The target is the ribonuclease P protein component.

Target sequence: MINSKNFSNSYAKEKRIIKKKDFSAILRLRPIHKTSHFYLYIRSNKFGKNRFGIIVSKRFAPRSVTRSTIKRIARELFRHSYFFPYIDCVVRLYKPINIKSDPAITTMLKHLLRSELRELLKINDLINKITVNFNYITKN

Starting minibinder: QGYEYYGEIPEFKELMKAYEEKVGISYKKARRIARKLIRMARAGASDEELKAYAAEYRKGRTPEQIALLREAISLVAIVVLALEDDDDDD

Predicted structure:
Amino acid sequence: MINSKNFSNSYAKEKRIIKKKDFSAILRLRPIHKTSHFYLYIRSNKFGKNRFGIIVSKRFAPRSVTRSTIKRIARELFRHSYFFPYIDCVVRLYKPINIKSDPAITTMLKHLLRSELRELLKINDLINKITVNFNYITKN
Amino acid sequence: QGYEYYGEIPEFKELMKAYEEKVGISYKKARRIARKLIRMARAGASDEELKAYAAEYRKGRTPEQIALLREAISLVAIVVLALEDDDDDD
């Protein structure tokens, strides 16, 4: 099934929250869910598309390879998730995932990251599940 | 900072007022609907049960109104989830 017109425009270049003020606006809010290491924030936006942001600070992940791995896994999961229209979604690492003397990546760490990040994305699935049946028609 | 309740900011309140004017669902009613649907889904309600509940609120509304209703319920569900998630974690 083709939804490529809106998806390809959003997928390639407009899926990411880029502007600092947009991050600031969503981070002022209480998160809607948390796991052991991550917060999930969601709010409406007026940009006509769904956007994803990921915040991983040196304070909580001092190794640069660790940070890029977290961001890559999170963006991979977002790519395969379907958000209902017109929200901003931010995932934020809020406490230390490792320390500087740790290996930057381990099999256990990758498993932990996927497990927690999938759990966060189940909240989006819940919102979609409860609201999809209000759709009367698609405008095709 | 990081402590604002999305349901209390002026922009959200104005948006909910606009939905009420266009769809005929008050914010209070939308919260009740969202809470019920969340509870049903968490209790393992089937897609058919969720559809039946939603159908009662689709009655008598145009396709545009139903799309706005879905938007309103989606946004209100965000607010409901934010309140519930704060209760249990230390």

All structures and binding effects here are computed predictions, not experimental measurements.

What does L75S do in round 1? The binder's Leu75, on helix 4, rests against the target's Ser44.

Prediction: The modelled interaction is essentially unchanged, and the starting design remains the current lead. Serine only grazes target Pro85, suggesting that the leucine contributes little.

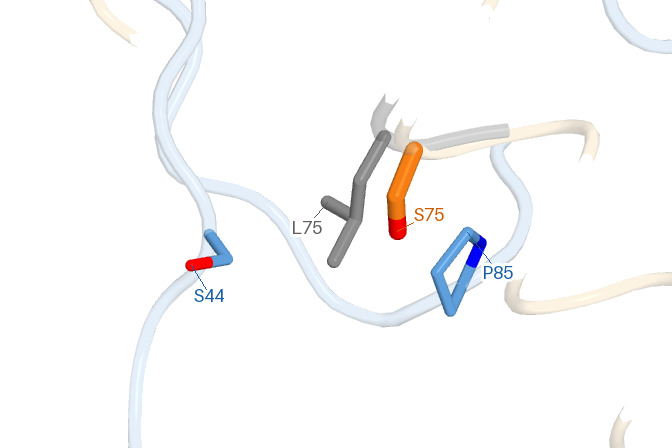
L75S beside target Ser44 and Pro85, with the old side chain gray, the new one orange and target residues blue. Only one of the repeated predictions is pictured each time, with dashes for its possible hydrogen bonds; the text counts only contacts that most of the models share.

What about A54I, where a helix 3 alanine meets target Asn133 and Phe134?

Prediction: The modelled interaction gets stronger, and A54I is kept. Isoleucine has the same partners and probably fills the space beside them more fully. Binder Arg58 also gains a hydrogen bond to the target's Phe134 backbone.

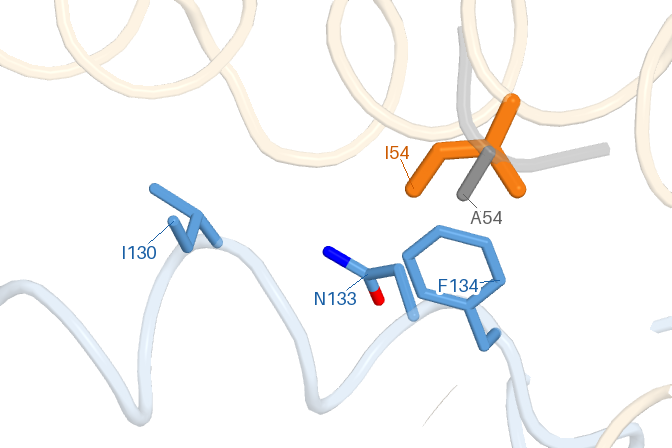
A54I with target Ile130, Asn133 and Phe134.

How does L50Q/I78K fare? Binder Leu50, on helix 3, touches target Lys129, while Ile78 on helix 4 touches target Ile42.

Prediction: Modelled binding gets much weaker, with no reliable pose. Putting polar groups into nonpolar contacts may be costly, though either substitution could be responsible.

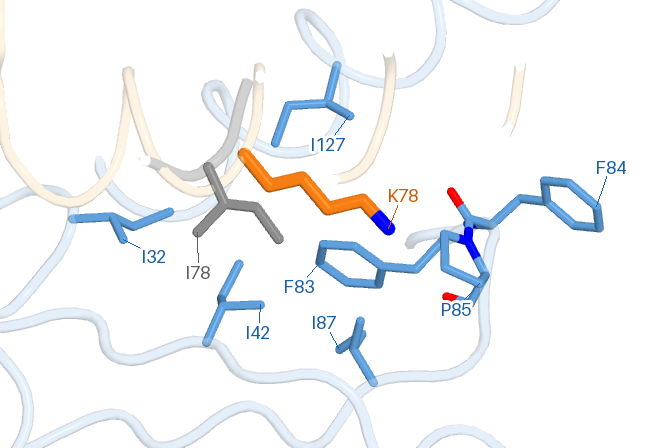
I78K laid onto the earlier pose, near target Ile32, Ile42 and Ile127.

Does R42K matter, given that the binder's Arg42, on helix 2, only brushes target Leu126?

Prediction: Computed binding holds steady, and the current lead stays. Lysine makes the same glancing contact, as might be expected of another long, positive side chain.

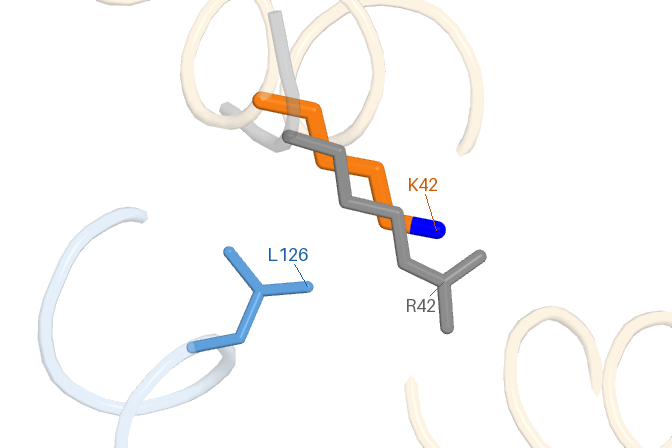
R42K beside target Leu126.

What happens with E11A/L81Y? On the binder, Glu11 in helix 1 forms a salt bridge with target Arg43, and Leu81 in helix 4 nestles against target Ile123, Leu126 and Ile127.

Prediction: The pair is predicted to impair binding severely, leaving no trustworthy pose. Tyrosine may crowd the hydrophobic patch, the lost charge may matter, or both.

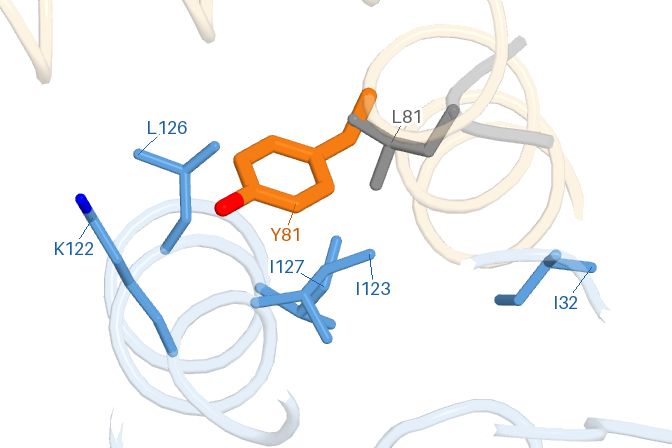
L81Y among target Ile123, Leu126 and Ile127.

What does round 6 bring with I38L/K51R? The binder's Ile38, on helix 2, skims target Leu126 and Ile130, and its Lys51, on helix 3, lies against target Asn133.

Prediction: The modelled interaction strengthens, and both substitutions carry forward. Leu38 sits more snugly against the same partners, and Arg51 adds a hydrogen bond to target Asn133. Either could explain the gain.

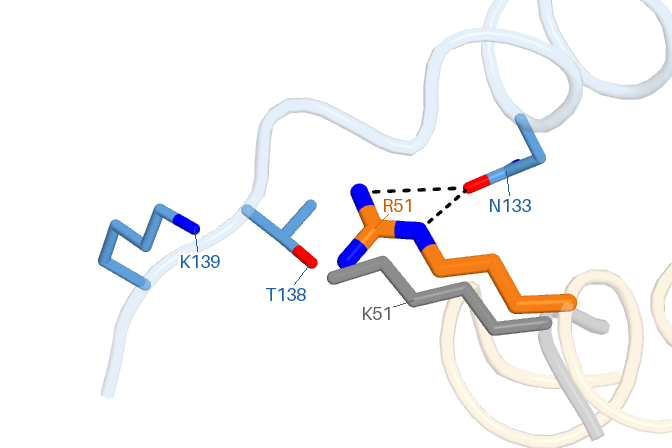
K51R with target Asn133, Thr138 and Lys139.

What comes of G2D/I78L? Gly2, in the binder's opening loop, lightly touches target Arg28, and binder Ile78 contacts target Ile42.

Prediction: The modelled interaction gets weaker, so the pair is dropped. Asp2 finds no steady partner. Leu78 adds target Ile127, but binder Leu81 loses target Ile32, hinting at disturbed packing nearby.

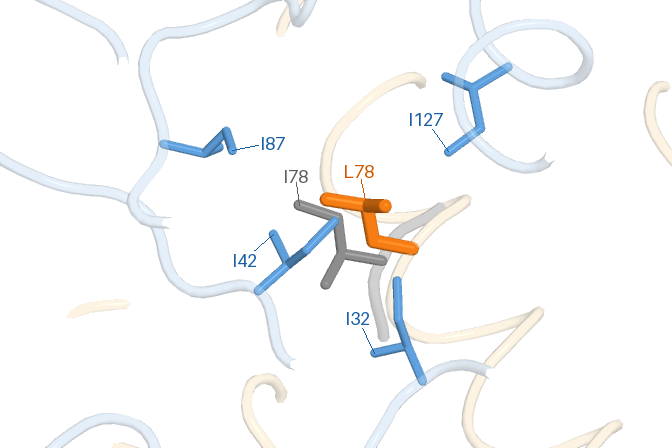
I78L with target Ile32, Ile42, Ile87 and Ile127.

And Y5Q/L38F? The binder's loop residue Tyr5 leans on target Arg30, and its Leu38 on target Leu126 and Ile130.

Prediction: Computed binding weakens sharply, and no dependable pose emerges. Phenylalanine may be too bulky here, but its effect cannot be separated from losing the tyrosine.

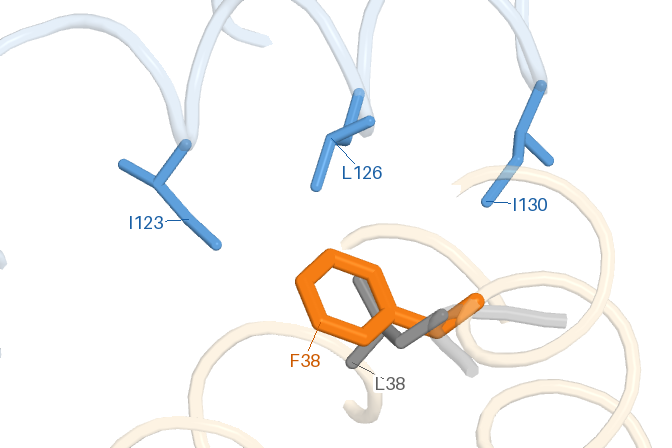
L38F near target Ile123, Leu126 and Ile130.

How about R51L/A82V? Binder Arg51 hydrogen-bonds to target Asn133, while Ala82 on helix 4 grazes target Arg30, Pro31 and Ile32.

Prediction: This is predicted to impair binding greatly. Val82 settles against target Ile32, but Leu51 cannot make the hydrogen bond, and binder Asp47 and Leu50 lose contact with target Asn133. The unravelling of this cluster is a plausible cause.

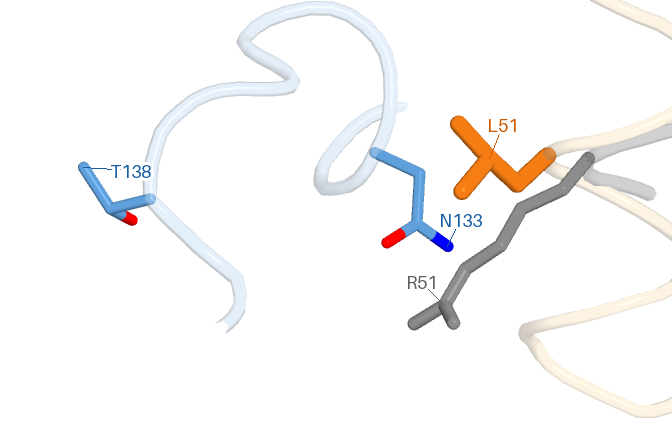
R51L with target Asn133 and Thr138.

What does I54A/L75D do in round 10? Binder Ile54 contacts target Asn133 and Phe134, and binder Leu75 now touches target Pro85.

Prediction: The modelled interaction weakens. Asp75 hydrogen-bonds to target Ser44, but Ala54 reaches only Phe134, and helix 4 loses contacts with target Phe84. Together with round 2, this suggests that bulk at position 54 helps.

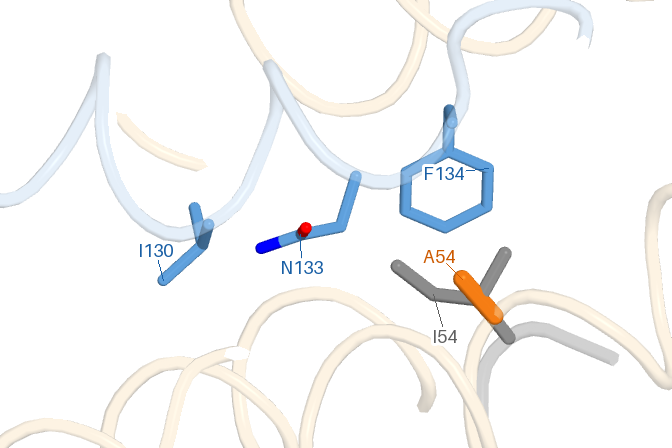
I54A with target Ile130, Asn133 and Phe134.

What follows from I9L/D47N? Binder Ile9, in a loop, touches target Leu29. Asp47, on helix 3, makes a salt bridge to target Lys129 and a hydrogen bond to target Asn133.

Prediction: The pair is expected to impair binding. Leu9 keeps its partner and Asn47 keeps the hydrogen bond, so the salt bridge, which a neutral amide cannot form, is the likeliest loss to matter.

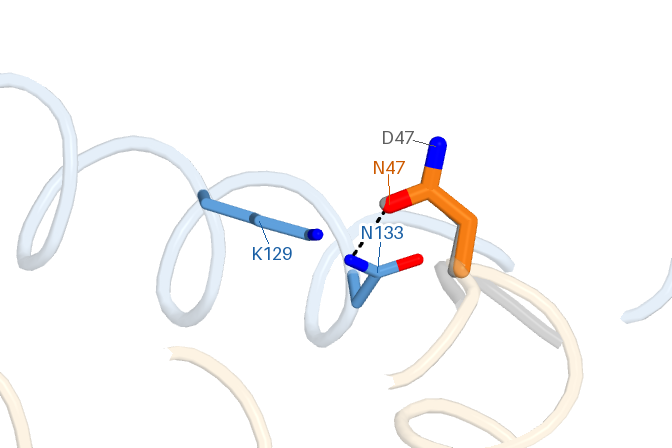
D47N with target Lys129 and Asn133.

How does the complex respond to E4A/I78Y? The binder's loop residue Glu4 pairs backbone to backbone with target Arg30, and its Ile78 still meets target Ile42.

Prediction: Modelled binding stays about level, and neither substitution is kept. Ala4 makes backbone hydrogen bonds to target Arg28 and Arg30, which need no glutamate side chain. Tyr78 touches target Ile32, Ile42 and Ile127 and hydrogen-bonds to Asn124. The contacts do not explain why no gain follows.

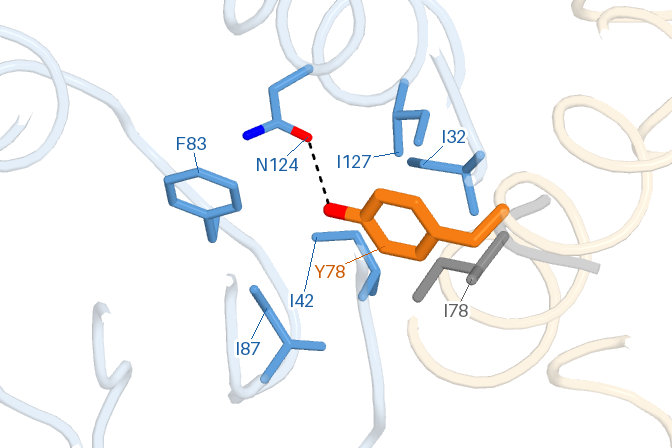
I78Y with target Ile32, Ile42, Asn124 and Ile127.

What about S74F/A77L, both on helix 4? Ser74 hydrogen-bonds to the target's Phe84 backbone and touches its Pro85, while Ala77 just reaches target Ile127 and Ile130.

Prediction: The pair is predicted to improve binding and joins the current lead. Phe74 gives up the hydrogen bond but spreads across target Pro85, Ile87, Ile127 and Thr131, and Leu77 presses against target Ile130. Burying more hydrophobic surface probably pays for the lost bond.

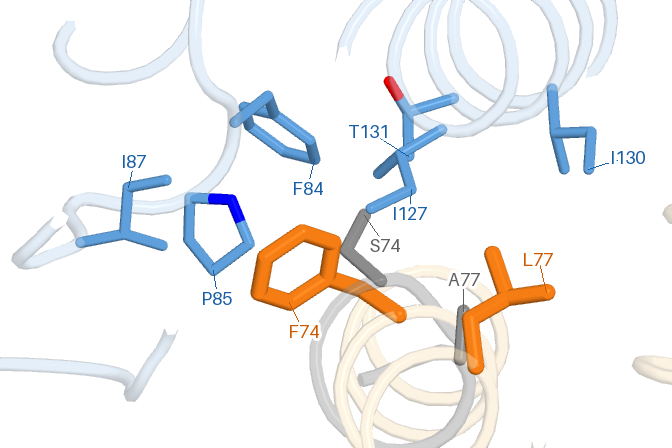
S74F/A77L with target Phe84, Pro85, Ile87, Ile127, Ile130 and Thr131.

Where does R70K/A82R take the design? Arg70, on helix 4, contacts target Phe84, Phe134 and Asn135, hydrogen-bonding to the last. Binder Ala82 rests on target Ile32.

Prediction: The modelled interaction gets weaker. Lys70 keeps the hydrogen bond but loses Phe84, and Arg82 only skims target Arg30 and Ile32. A long, positive side chain may be poorly suited to a spot beside an arginine and an isoleucine.

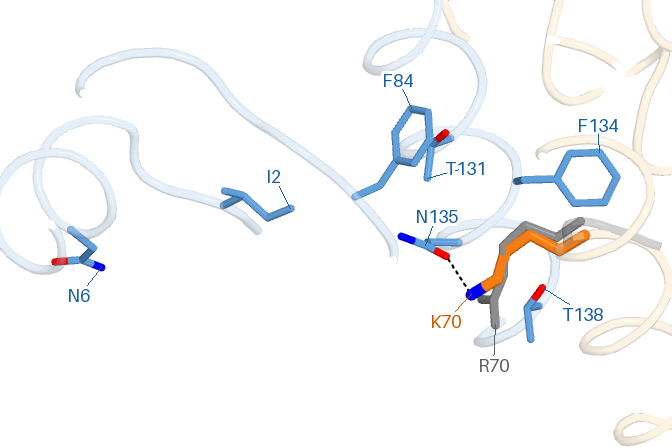
R70K with target Phe84, Thr131, Phe134 and Asn135.

What does R51K/F74S change? Binder Arg51 hydrogen-bonds to target Asn133 and now also touches target Tyr136 and Ile137. Binder Phe74 covers the patch around target Ile87 and Ile127.

Prediction: Computed binding weakens. Lys51 loses the hydrogen bond, and Ser74 trades the patch for its old bond to the target's Phe84 backbone. Each reverses part of a retained pair, so both may contribute.

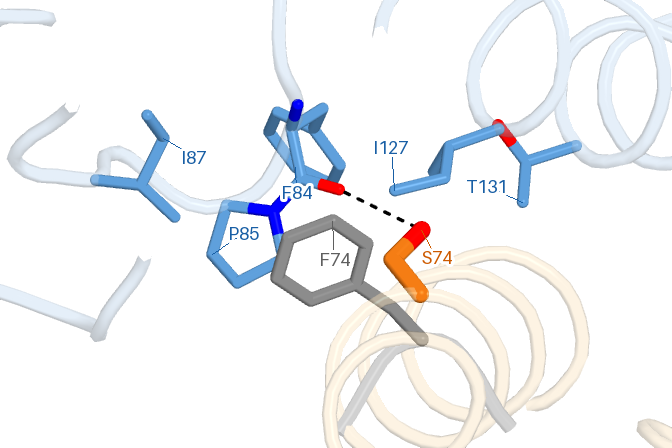
F74S with target Phe84, Pro85, Ile87, Ile127 and Thr131.

And R70N/I78A? Binder Arg70 lies against target Phe84, Phe134 and Asn135, and binder Ile78 against target Ile42.

Prediction: Little changes in the modelled interaction, and the current lead stands. Asn70 loses Asn135 but retains both phenylalanines, and Ala78 still touches Ile42, which may be why the smaller side chains suffice.

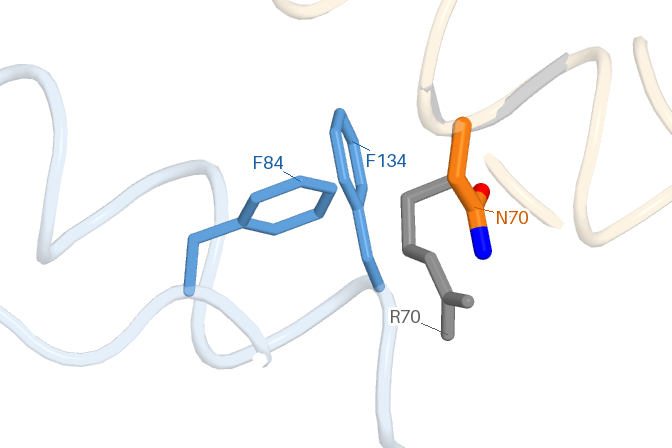
R70N near target Phe84 and Phe134, with the old binder laid onto the new pose.

What does G2D/I78L do in a binder that now carries S74F/A77L? As in round 7, Gly2 brushes target Arg28 and Ile78 meets target Ile42.

Prediction: This time the modelled interaction gets stronger, and both substitutions are kept. Asp2 and Leu78 have the same partners as the residues they replace, so their contacts do not explain the reversal. Binder Arg58 and Arg70 gain hydrogen bonds to the target backbone at Phe134 and Thr131, perhaps reflecting a small shift in seating.

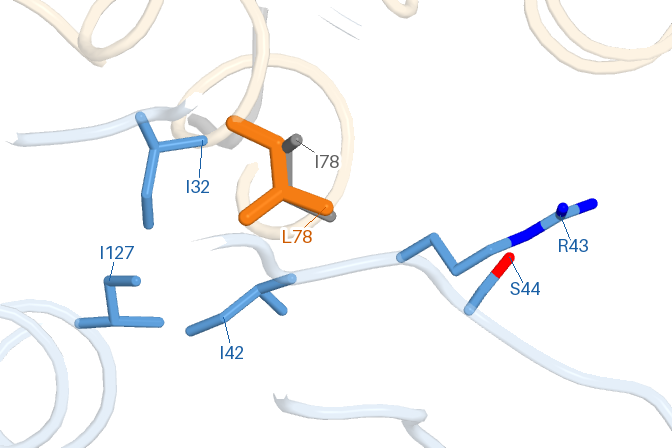
I78L with target Ile32, Ile42 and Ile127.

That design is the best overall. It carries G2D/I38L/K51R/A54I/S74F/A77L/I78L and is predicted to bind far better than the start, with a confidently modelled interface.

Final sequence: QDYEYYGEIPEFKELMKAYEEKVGISYKKARRIARKLLRMARAGASDEELRAYIAEYRKGRTPEQIALLREAIFLVLLVVLALEDDDDDD

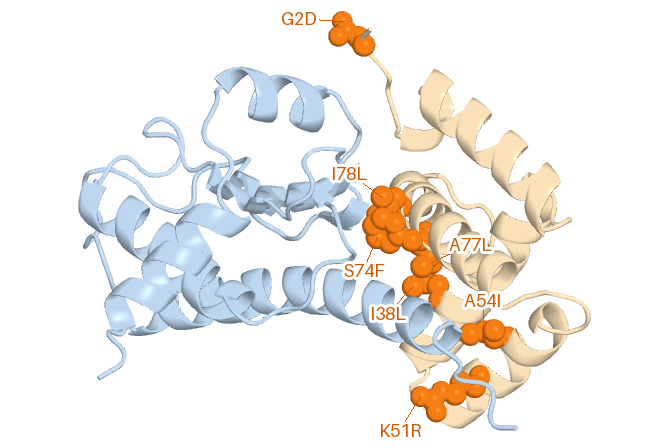
The final complex, with the target pale blue, the binder pale orange and side chains that differ from the start as orange spheres.

For this target, the predictions favor hydrophobic coverage of its helix from Ile123 to Phe134. On the binder, that means isoleucine at 54, the only gain isolated by a single substitution, along with phenylalanine at 74 and leucines at 37, 38, 77 and 81. They also favor polar partners alongside: aspartate at 47 for target Lys129 and arginine at 51 for target Asn133.

Binder position 4 appears to work through its backbone, and position 78 accepts uncharged side chains of several sizes, depending on context. The predictions argue against aromatics at 38 or 81, positive charge at 78 or 82, and dismantling the cluster at 47, 50 and 51, although each of these cautions rests on paired substitutions.